# Covering the β-sheet of ribosomal protein bS6

The surface in question is a face of the β-sheet of small ribosomal subunit protein bS6, together with its neighbouring loops. It mixes aliphatic and aromatic side chains with charged ones. An 83-residue minibinder lays its fourth helix across this face, flanked by helices 2 and 3.

Target sequence: MNKYELALVVSAKIEDDARTATVEKAKEYITRAGGTVTEVEDWGKKKLAYEVQKMSEAYYYFIQFDAEPTVPAEVEQDVRIMDNVLRFLVVRKDEK

Starting binder: SKMERLREEGEGKIKELLERGDYEGFEEVMFYLFAQVPGSAEDLRALFAYARRLYDEYGPKSKEARRIALAIMADAADLLAQQ

The two are predicted to dock like this:
Amino acid sequence: MNKYELALVVSAKIEDDARTATVEKAKEYITRAGGTVTEVEDWGKKKLAYEVQKMSEAYYYFIQFDAEPTVPAEVEQDVRIMDNVLRFLVVRKDEK
Amino acid sequence: SKMERLREEGEGKIKELLERGDYEGFEEVMFYLFAQVPGSAEDLRALFAYARRLYDEYGPKSKEARRIALAIMADAADLLAQQ
């Protein structure tokens, strides 16, 4: 059982309800793969240093979860195909 | 590399900001560094590695430091994937 964090960068071009649904879906992918979400942090809308898909702003979310080592790869596969996610990264928090 | 020179010039400032808990200043400096990095894979990997070290060292001490470092890592990884 390891500790992980998912950075989820979501399009600013969608409505608030759709953005919330995107975050909830990412949490669902984590739980379906066997992980346990421990914290969800909403960092808000941030100006991007580089334009992405003609966007200069995006919403950043940070989702912490506990899981077995096989779970992050499954989560990455599911998140990669989400339409509203501009970028994401899963890191292991307790790497030594 | 350009990233290494920029880091060397700014590393003392970054450490001071983190030690003082000036996370607004830390965010500004980290995103400034990201904006100055050209799109080369070498520079992006160096930025990612530096942000990862900050995440590991300061992330347990501060949610703000953790978020900023991870955001830089995510942005750099995305640009690397586009190379």
């Amino acid at each position: 059982m390891n500790k992980y964090e998912l950075a989820l960068v979501v399009s600013a071009k969608i409505e608030d309800d759709a953005r919330t649904a995107t975050v909830e879906k990412a949490k669902e992918y984590i739980t379906r793969a066997g992980g346990t979400v421990t914290e969800v942090e909403d960092w808000g809308k941030k100006k991007l240093a580089y334009e992405v898909q003609k966007m200069s702003e995006a919403y950043y979310y940070f989702i912490q979860f506990d899981a077995e080592p096989t779970v992050p790869a499954e989560v990455e596969q599911d998140v990669r195909i989400m339409d509203n996610v501009l970028r994401f990264l899963v890191v292991r928090k307790d790497e030594k | 590399s350009k990233m290494e020179r920029l880091r060397e010039e700014g590393e003392g400032k970054i450490k001071e900001l983190l030690e003082r808990g000036d996370y607004e200043g830390f965010e500004e400096v980290m995103f400034y560094l990201f904006a100055q990095v050209p799109g080369s894979a070498e520079d992006l990997r160096a930025l990612f590695a530096y942000a990862r070290r900050l995440y590991d060292e300061y992330g347990p001490k501060s949610k703000e430091a953790r978020r900023i470092a991870l955001a830089i890592m995510a942005d750099a990884a995305d640009l690397l994937a586009q190379q």

Every structure here is computed, and every effect comes from comparing modelled interfaces rather than from measurement. Each mutant is made from, and judged against, the best binder so far, called the incumbent. Mutations are always in the binder.

## The later turns of helix 4

What happens with A77→V, where the helix 4 alanine only grazes target L89? The mutation is predicted to be neutral, and the starting design remains the incumbent. Valine does settle against L89, but binder F48 loses its contact with that leucine, so the gain and the loss may cancel.

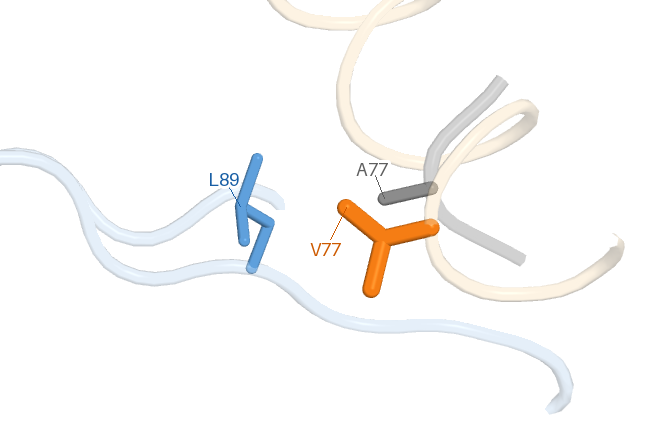
A77→V beside target L89, with the old side chain in gray, the new one in orange and target residues in blue. Only one of the repeated predictions is pictured each time, with dashes for its possible hydrogen bonds; the text counts only contacts that most of the models share.

One turn earlier, binder A74 lightly brushes target A7, R87 and L89. What would you expect of A74→Y? It is predicted to be severely damaging. The mutant cannot be placed on the target with any certainty, so there are no contacts to read. A plausible explanation is that the ring is too large to fit between helix and sheet.

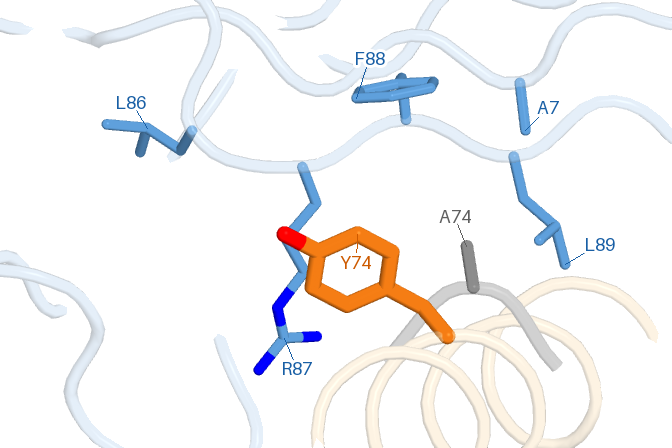
A74→Y with target A7, L86, R87, F88 and L89.

## Helix 2 and the middle of the sheet

On helix 2, binder F34 rests against A49 and Y50 in a target loop. Does F34→L make a difference? It is predicted to be tolerated, with no gain, so the incumbent stays. Leucine keeps the contact with A49 and gives up Y50, suggesting that a smaller hydrophobic residue is enough here.

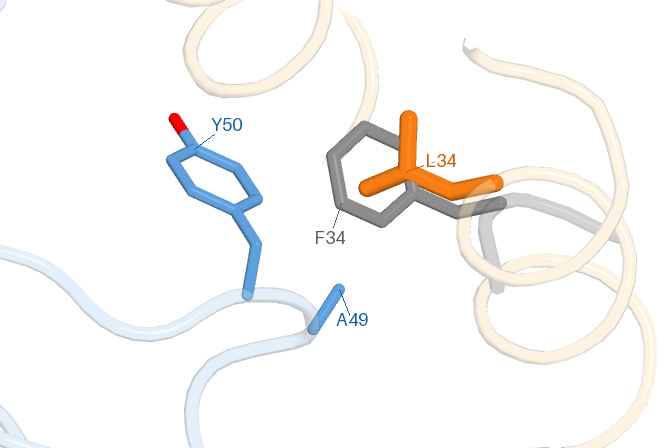
F34→L next to target A49 and Y50.

Binder L70, on helix 4, lies over target E5, A7, F62 and V91. How does the swap of isomers, L70→I, fare? This mutant is predicted to bind more tightly and becomes the incumbent. Isoleucine meets the same target residues, while binder R66 now also leans against target E5. The β-branched shape may fit the sheet better, though such similar contacts explain little.

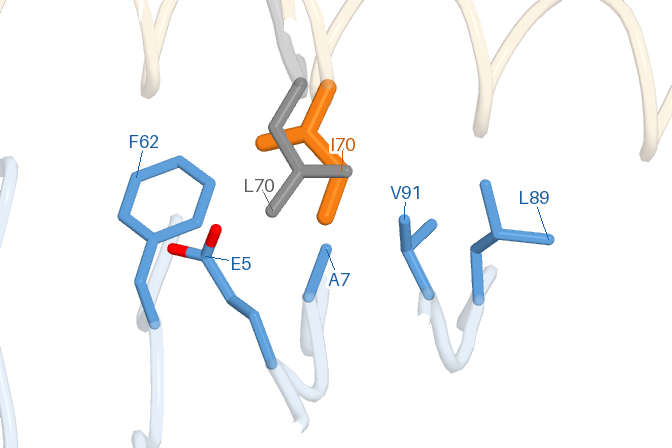
L70→I among target E5, A7, F62, L89 and V91.

What of E27→D together with E64→F? Binder E27, on helix 2, touches target W43 and forms a salt bridge with target K46, whereas E64, on helix 4, has no lasting partner. The pair is predicted to be strongly deleterious. The shorter aspartate hardly reaches target K46 and K47. Binder F64, Y23 and F26 gather on W43, while binder A71 loses that tryptophan and binder M73 loses target L89. Either the broken salt bridge or this rearrangement could be responsible.

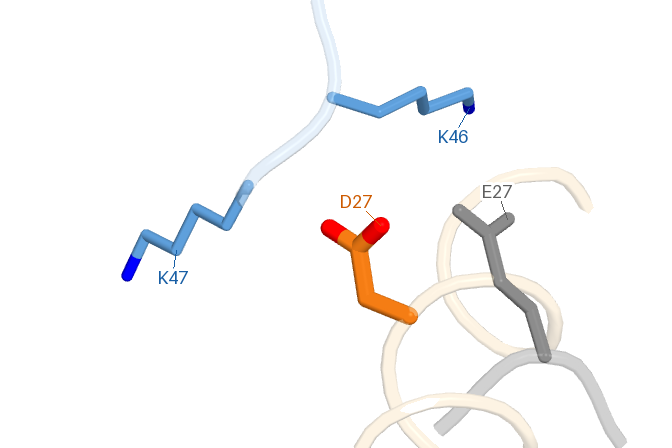
E27→D near target K46 and K47, with the old binder laid onto the new pose.

## Around target L89, and sites away from the target

In the incumbent, binder A74 sits against target L89, and E11, on helix 1, makes no consistent target contact. How do E11→A and A74→V do together? They are predicted to be beneficial, and both are carried forward. Valine reaches target A7, V9, R87, F88 and L89, although binder D75 and D78 each give up an interaction with R87. Since A11 also has no partner, better filling of this largely nonpolar pocket is the likelier cause, but neither mutation is tested alone.

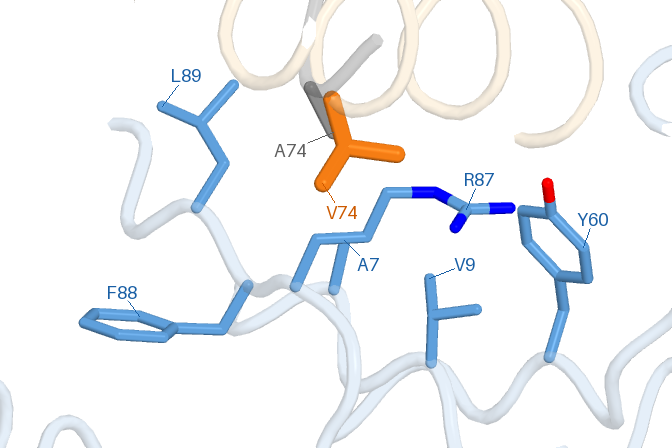
A74→V among target A7, V9, Y60, R87, F88 and L89.

What follows from A77→S with Q82→R, given that the alanine just skims target L89 and the glutamine, at the end of helix 4, has no regular contact? The combination is predicted to be neutral and is not kept. Serine skims L89 as alanine did, and arginine finds no partner, which fits an essentially unchanged interface.

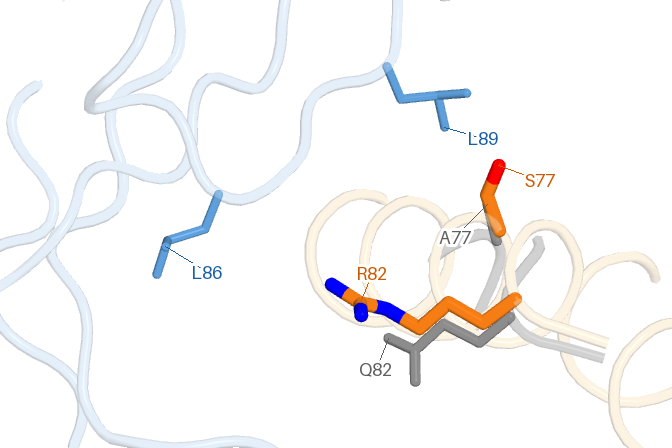
A77→S and Q82→R with target L86 and L89.

Now take E27→F with V74→L. The glutamate engages target W43 and K46, and the valine fills the pocket of target A7, V9, R87, F88 and L89. Which way does the balance go? This mutant is a poorer predicted binder. Phenylalanine keeps W43 but cannot form the salt bridge. Leucine keeps valine's neighbours, yet binder A71 and D75 lose contacts with target Y60, while binder D75 and D78 gain target Y50. The longer side chain may be nudging the helix, though the missing charge could matter as much.

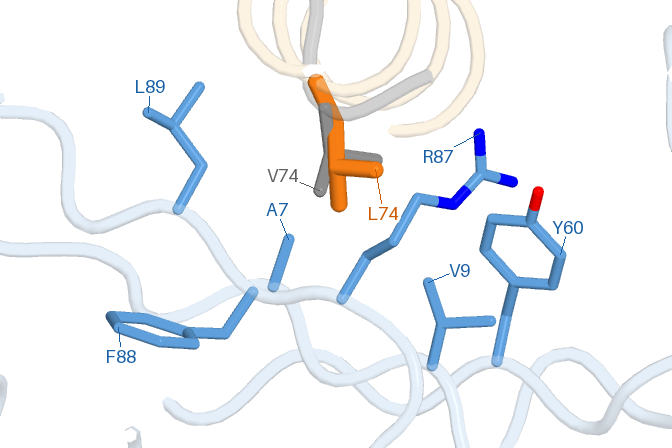
V74→L among target A7, V9, Y60, R87, F88 and L89.

Binder G10, on helix 1, has no stable contact with the target, and binder A77 is still at the fringe of target L89. What do you make of G10→Y with A77→S? The pair is predicted to be advantageous, and both mutations enter the incumbent. The contacts do not explain why, since tyrosine finds no partner and serine remains marginal. Replacing glycine may steady helix 1, which would fit the earlier neutral mutant containing A77→S, but no mutant isolates G10→Y.

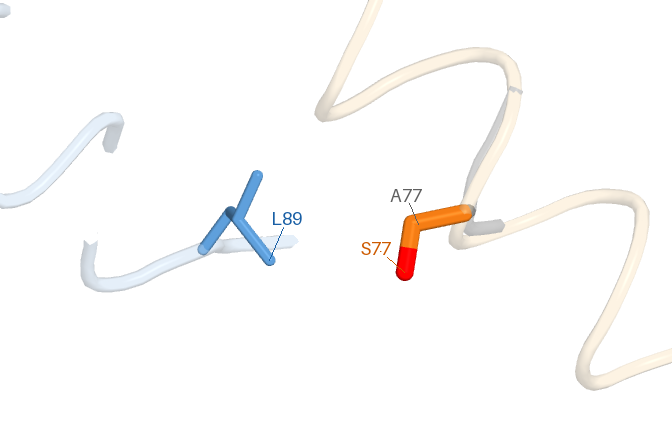
A77→S beside target L89.

## The sheet around target E5 and F62

Binder R67 lies along target W43 and F62 and pairs with target E41, while binder I70 covers target E5, A7, F62 and V91. What if both become lysine, R67→K and I70→K? The mutant is predicted to bind far more weakly. K67 keeps the salt bridge and the aromatic neighbours, and K70 even adds a salt bridge and a hydrogen bond to the backbone at target E5. Burying a charge among nonpolar residues probably costs more than these bonds return, although losing arginine may contribute.

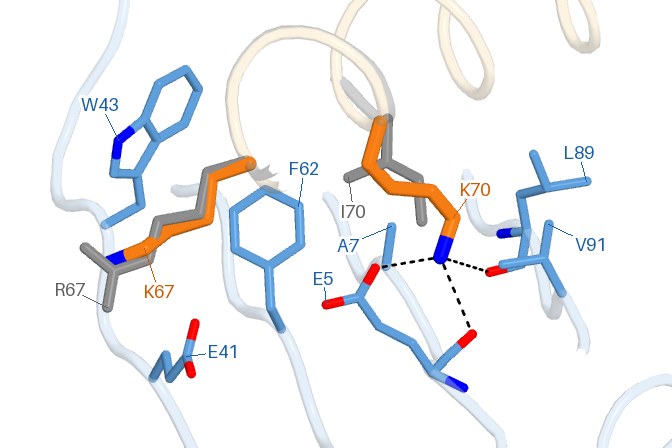
I70→K and R67→K with target E5, A7, E41, W43, F62, L89 and V91.

And I70→G alone, at that same site over target E5, A7, F62 and V91? It is predicted to be deleterious, though less drastically than the lysine pair. Glycine retains only a faint touch on F62. Binder S77 moves against target L89 and binder D78 pairs with target R87, but these gains apparently cannot offset an emptied hydrophobic site and perhaps a more flexible helix.

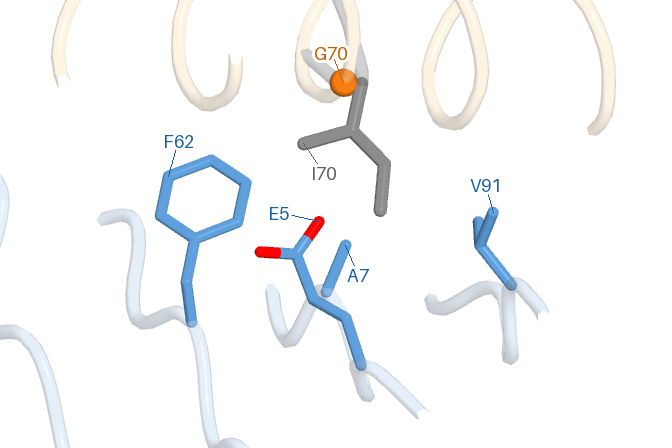
I70→G with target E5, A7, F62 and V91.

On helix 3, binder Y55 hydrogen-bonds to target E5 and lies against target V91 and K93, while binder F34 still meets target A49 and Y50. Where does F34→L with Y55→S land? It is a much poorer predicted binder. Leucine this time keeps only Y50, and serine makes no lasting contact. Binder R66 and I70 also lose close contact with E5, and I70 with target A7. Because F34→L was tolerated alone in the starting design, the tyrosine is the likelier loss.

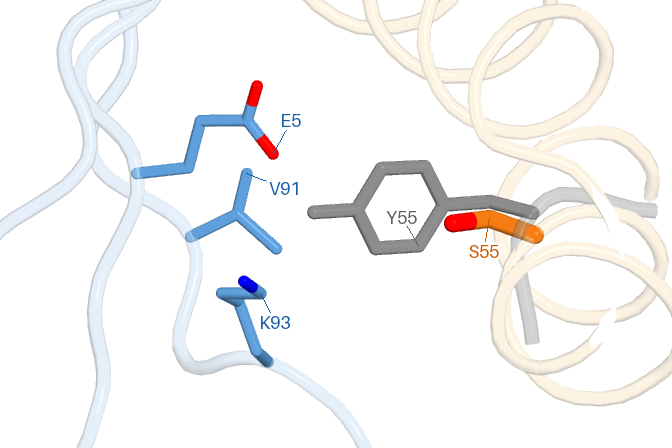
Y55→S with target E5, V91 and K93.

## The aromatic patch and the pocket by target V9

Consider R67→K with V74→T. The arginine spans target E41, W43 and F62, and the valine nestles among target A7, V9, R87, F88 and L89. What is your guess? The pair is predicted to be highly damaging. Lysine preserves the arginine's partners, whereas threonine, though close to valine in shape, loses A7 and V9. A hydroxyl may be ill suited to this nonpolar floor. Still, both mutants containing R67→K fare very badly, so lysine may share the blame.

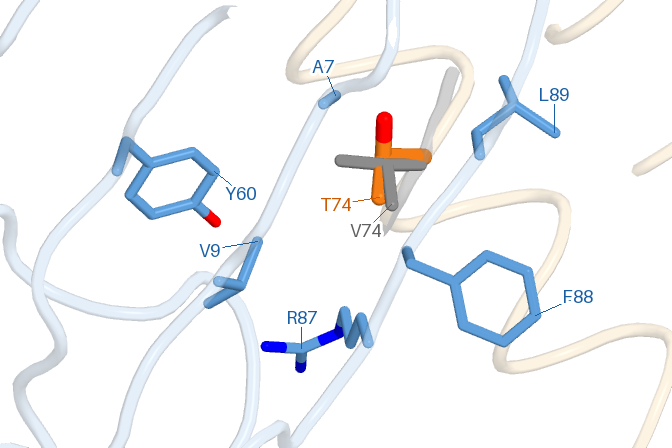
V74→T among target A7, V9, Y60, R87, F88 and L89.

How about Y55→N with R67→F, replacing the tyrosine at target E5, V91 and K93 and the arginine at target E41, W43 and F62? Binding is predicted to be much weaker. Asparagine holds no target contact. Phenylalanine sits among target W43, K46, Y60 and F62 but cannot pair with E41, and binder E27 loses both W43 and K46. The new aromatic contacts seem a poor exchange for the salt bridges and the tyrosine, though the two mutations cannot be separated.

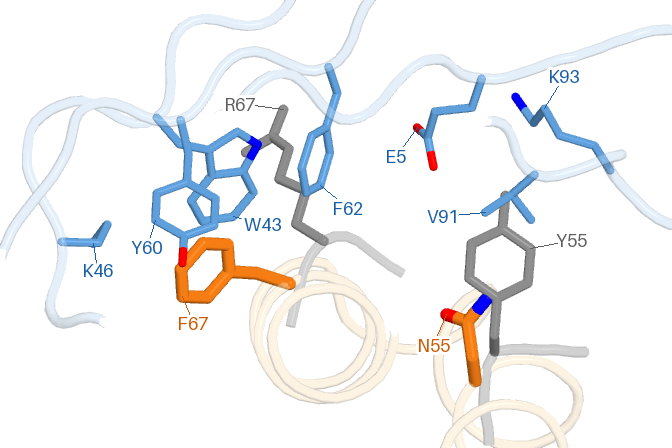
R67→F and Y55→N with target E5, W43, K46, Y60, F62, V91 and K93.

What does V74→P do by itself, in the pocket lined by target A7, V9, R87, F88 and L89? It is predicted to be severely deleterious, and no reliable bound arrangement emerges. Proline is nonpolar and near valine in size, but it lacks the backbone NH needed for helical hydrogen bonding. It probably distorts helix 4 just where the helix meets the sheet.

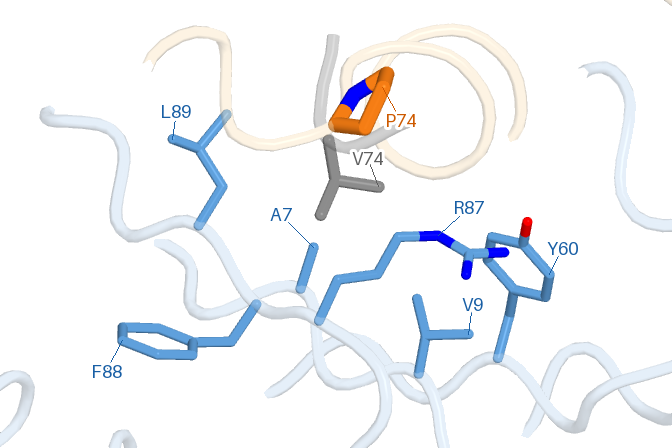
V74→P laid onto the earlier design's pose, with target A7, V9, Y60, R87, F88 and L89.

## The rim of the interface

Binder L79, late in helix 4, touches target Y50, and binder E27 still holds target W43 and K46. How does E27→D with L79→F compare with the incumbent? It is predicted to bind more weakly. Phenylalanine stays against Y50 and adds a backbone hydrogen bond to it, but aspartate loses steady contact with the target. As with the earlier E27→D mutant, insufficient reach is a plausible cause, though an effect of the second mutation cannot be excluded.

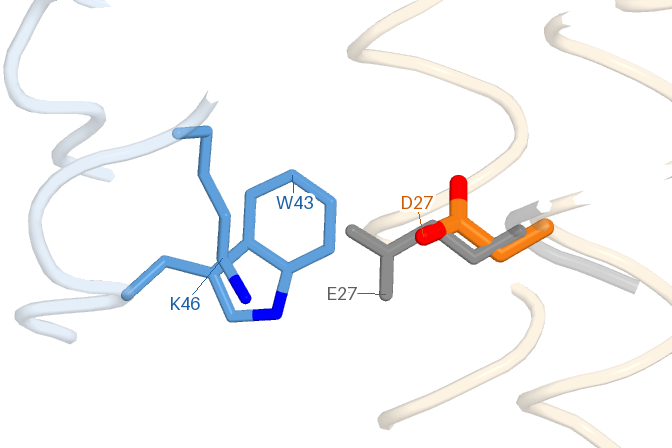
E27→D with target W43 and K46.

Binder R66, on helix 4, forms salt bridges with target E5 and E41, and binder F34 leans on target A49 and Y50. What comes of F34→W with R66→Y? The combination is predicted to be very damaging. Tryptophan keeps the loop contacts, and tyrosine hydrogen-bonds to target E5 and Q64, but the arginine's salt bridges are gone. Binder E27 also parts from target W43 and K46. A neutral ring may serve this acidic patch poorly, or the bulkier tryptophan may displace helix 2.

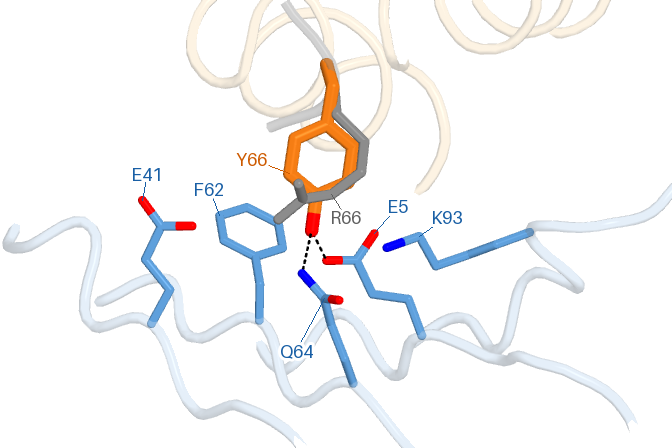
R66→Y with target E5, E41, F62, Q64 and K93.

## The interface as a whole

The best design of the series carries G10→Y, E11→A, L70→I, A74→V and A77→S. It is a far better predicted binder than the start, and its interface is modelled with confidence.

Final binder: SKMERLREEYAGKIKELLERGDYEGFEEVMFYLFAQVPGSAEDLRALFAYARRLYDEYGPKSKEARRIAIAIMVDASDLLAQQ

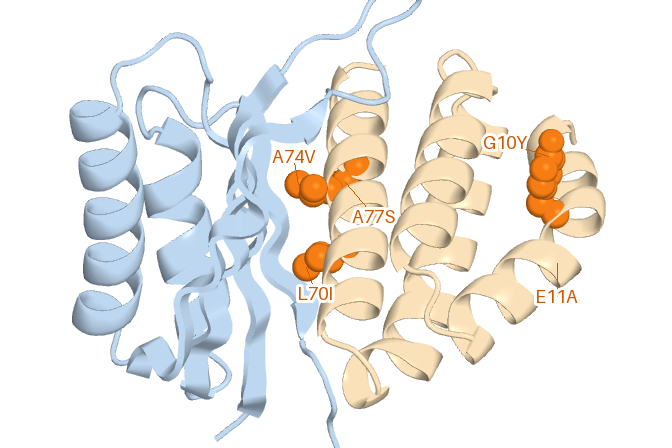
The whole final complex, with the target in pale blue, the binder in pale orange and side chains that differ from the start as orange spheres.

So what does bS6 want from a binder? The predictions favor an unbroken helix 4 that presents β-branched hydrophobic side chains to the sheet: isoleucine at binder position 70, over target A7, F62 and V91, and valine at 74, in the pocket by target V9 and L89.

Around that core, they favor long side chains with matching polar ends. These are binder Y55 reaching target E5, binder R66 and R67 facing the acidic patch of target E5 and E41, and binder E27 reaching target K46. The evidence for these positions comes from paired mutations and is less direct. Binder position 34 tolerates leucine, and 77 accepts alanine, valine or serine.

The predictions argue against glycine or a buried charge at 70, and against tyrosine, proline and probably leucine or threonine at 74. They also discourage shortening the residues at 27 and 55, or trading the rim's salt bridges for aromatic rings, even when the new side chain finds contacts of its own.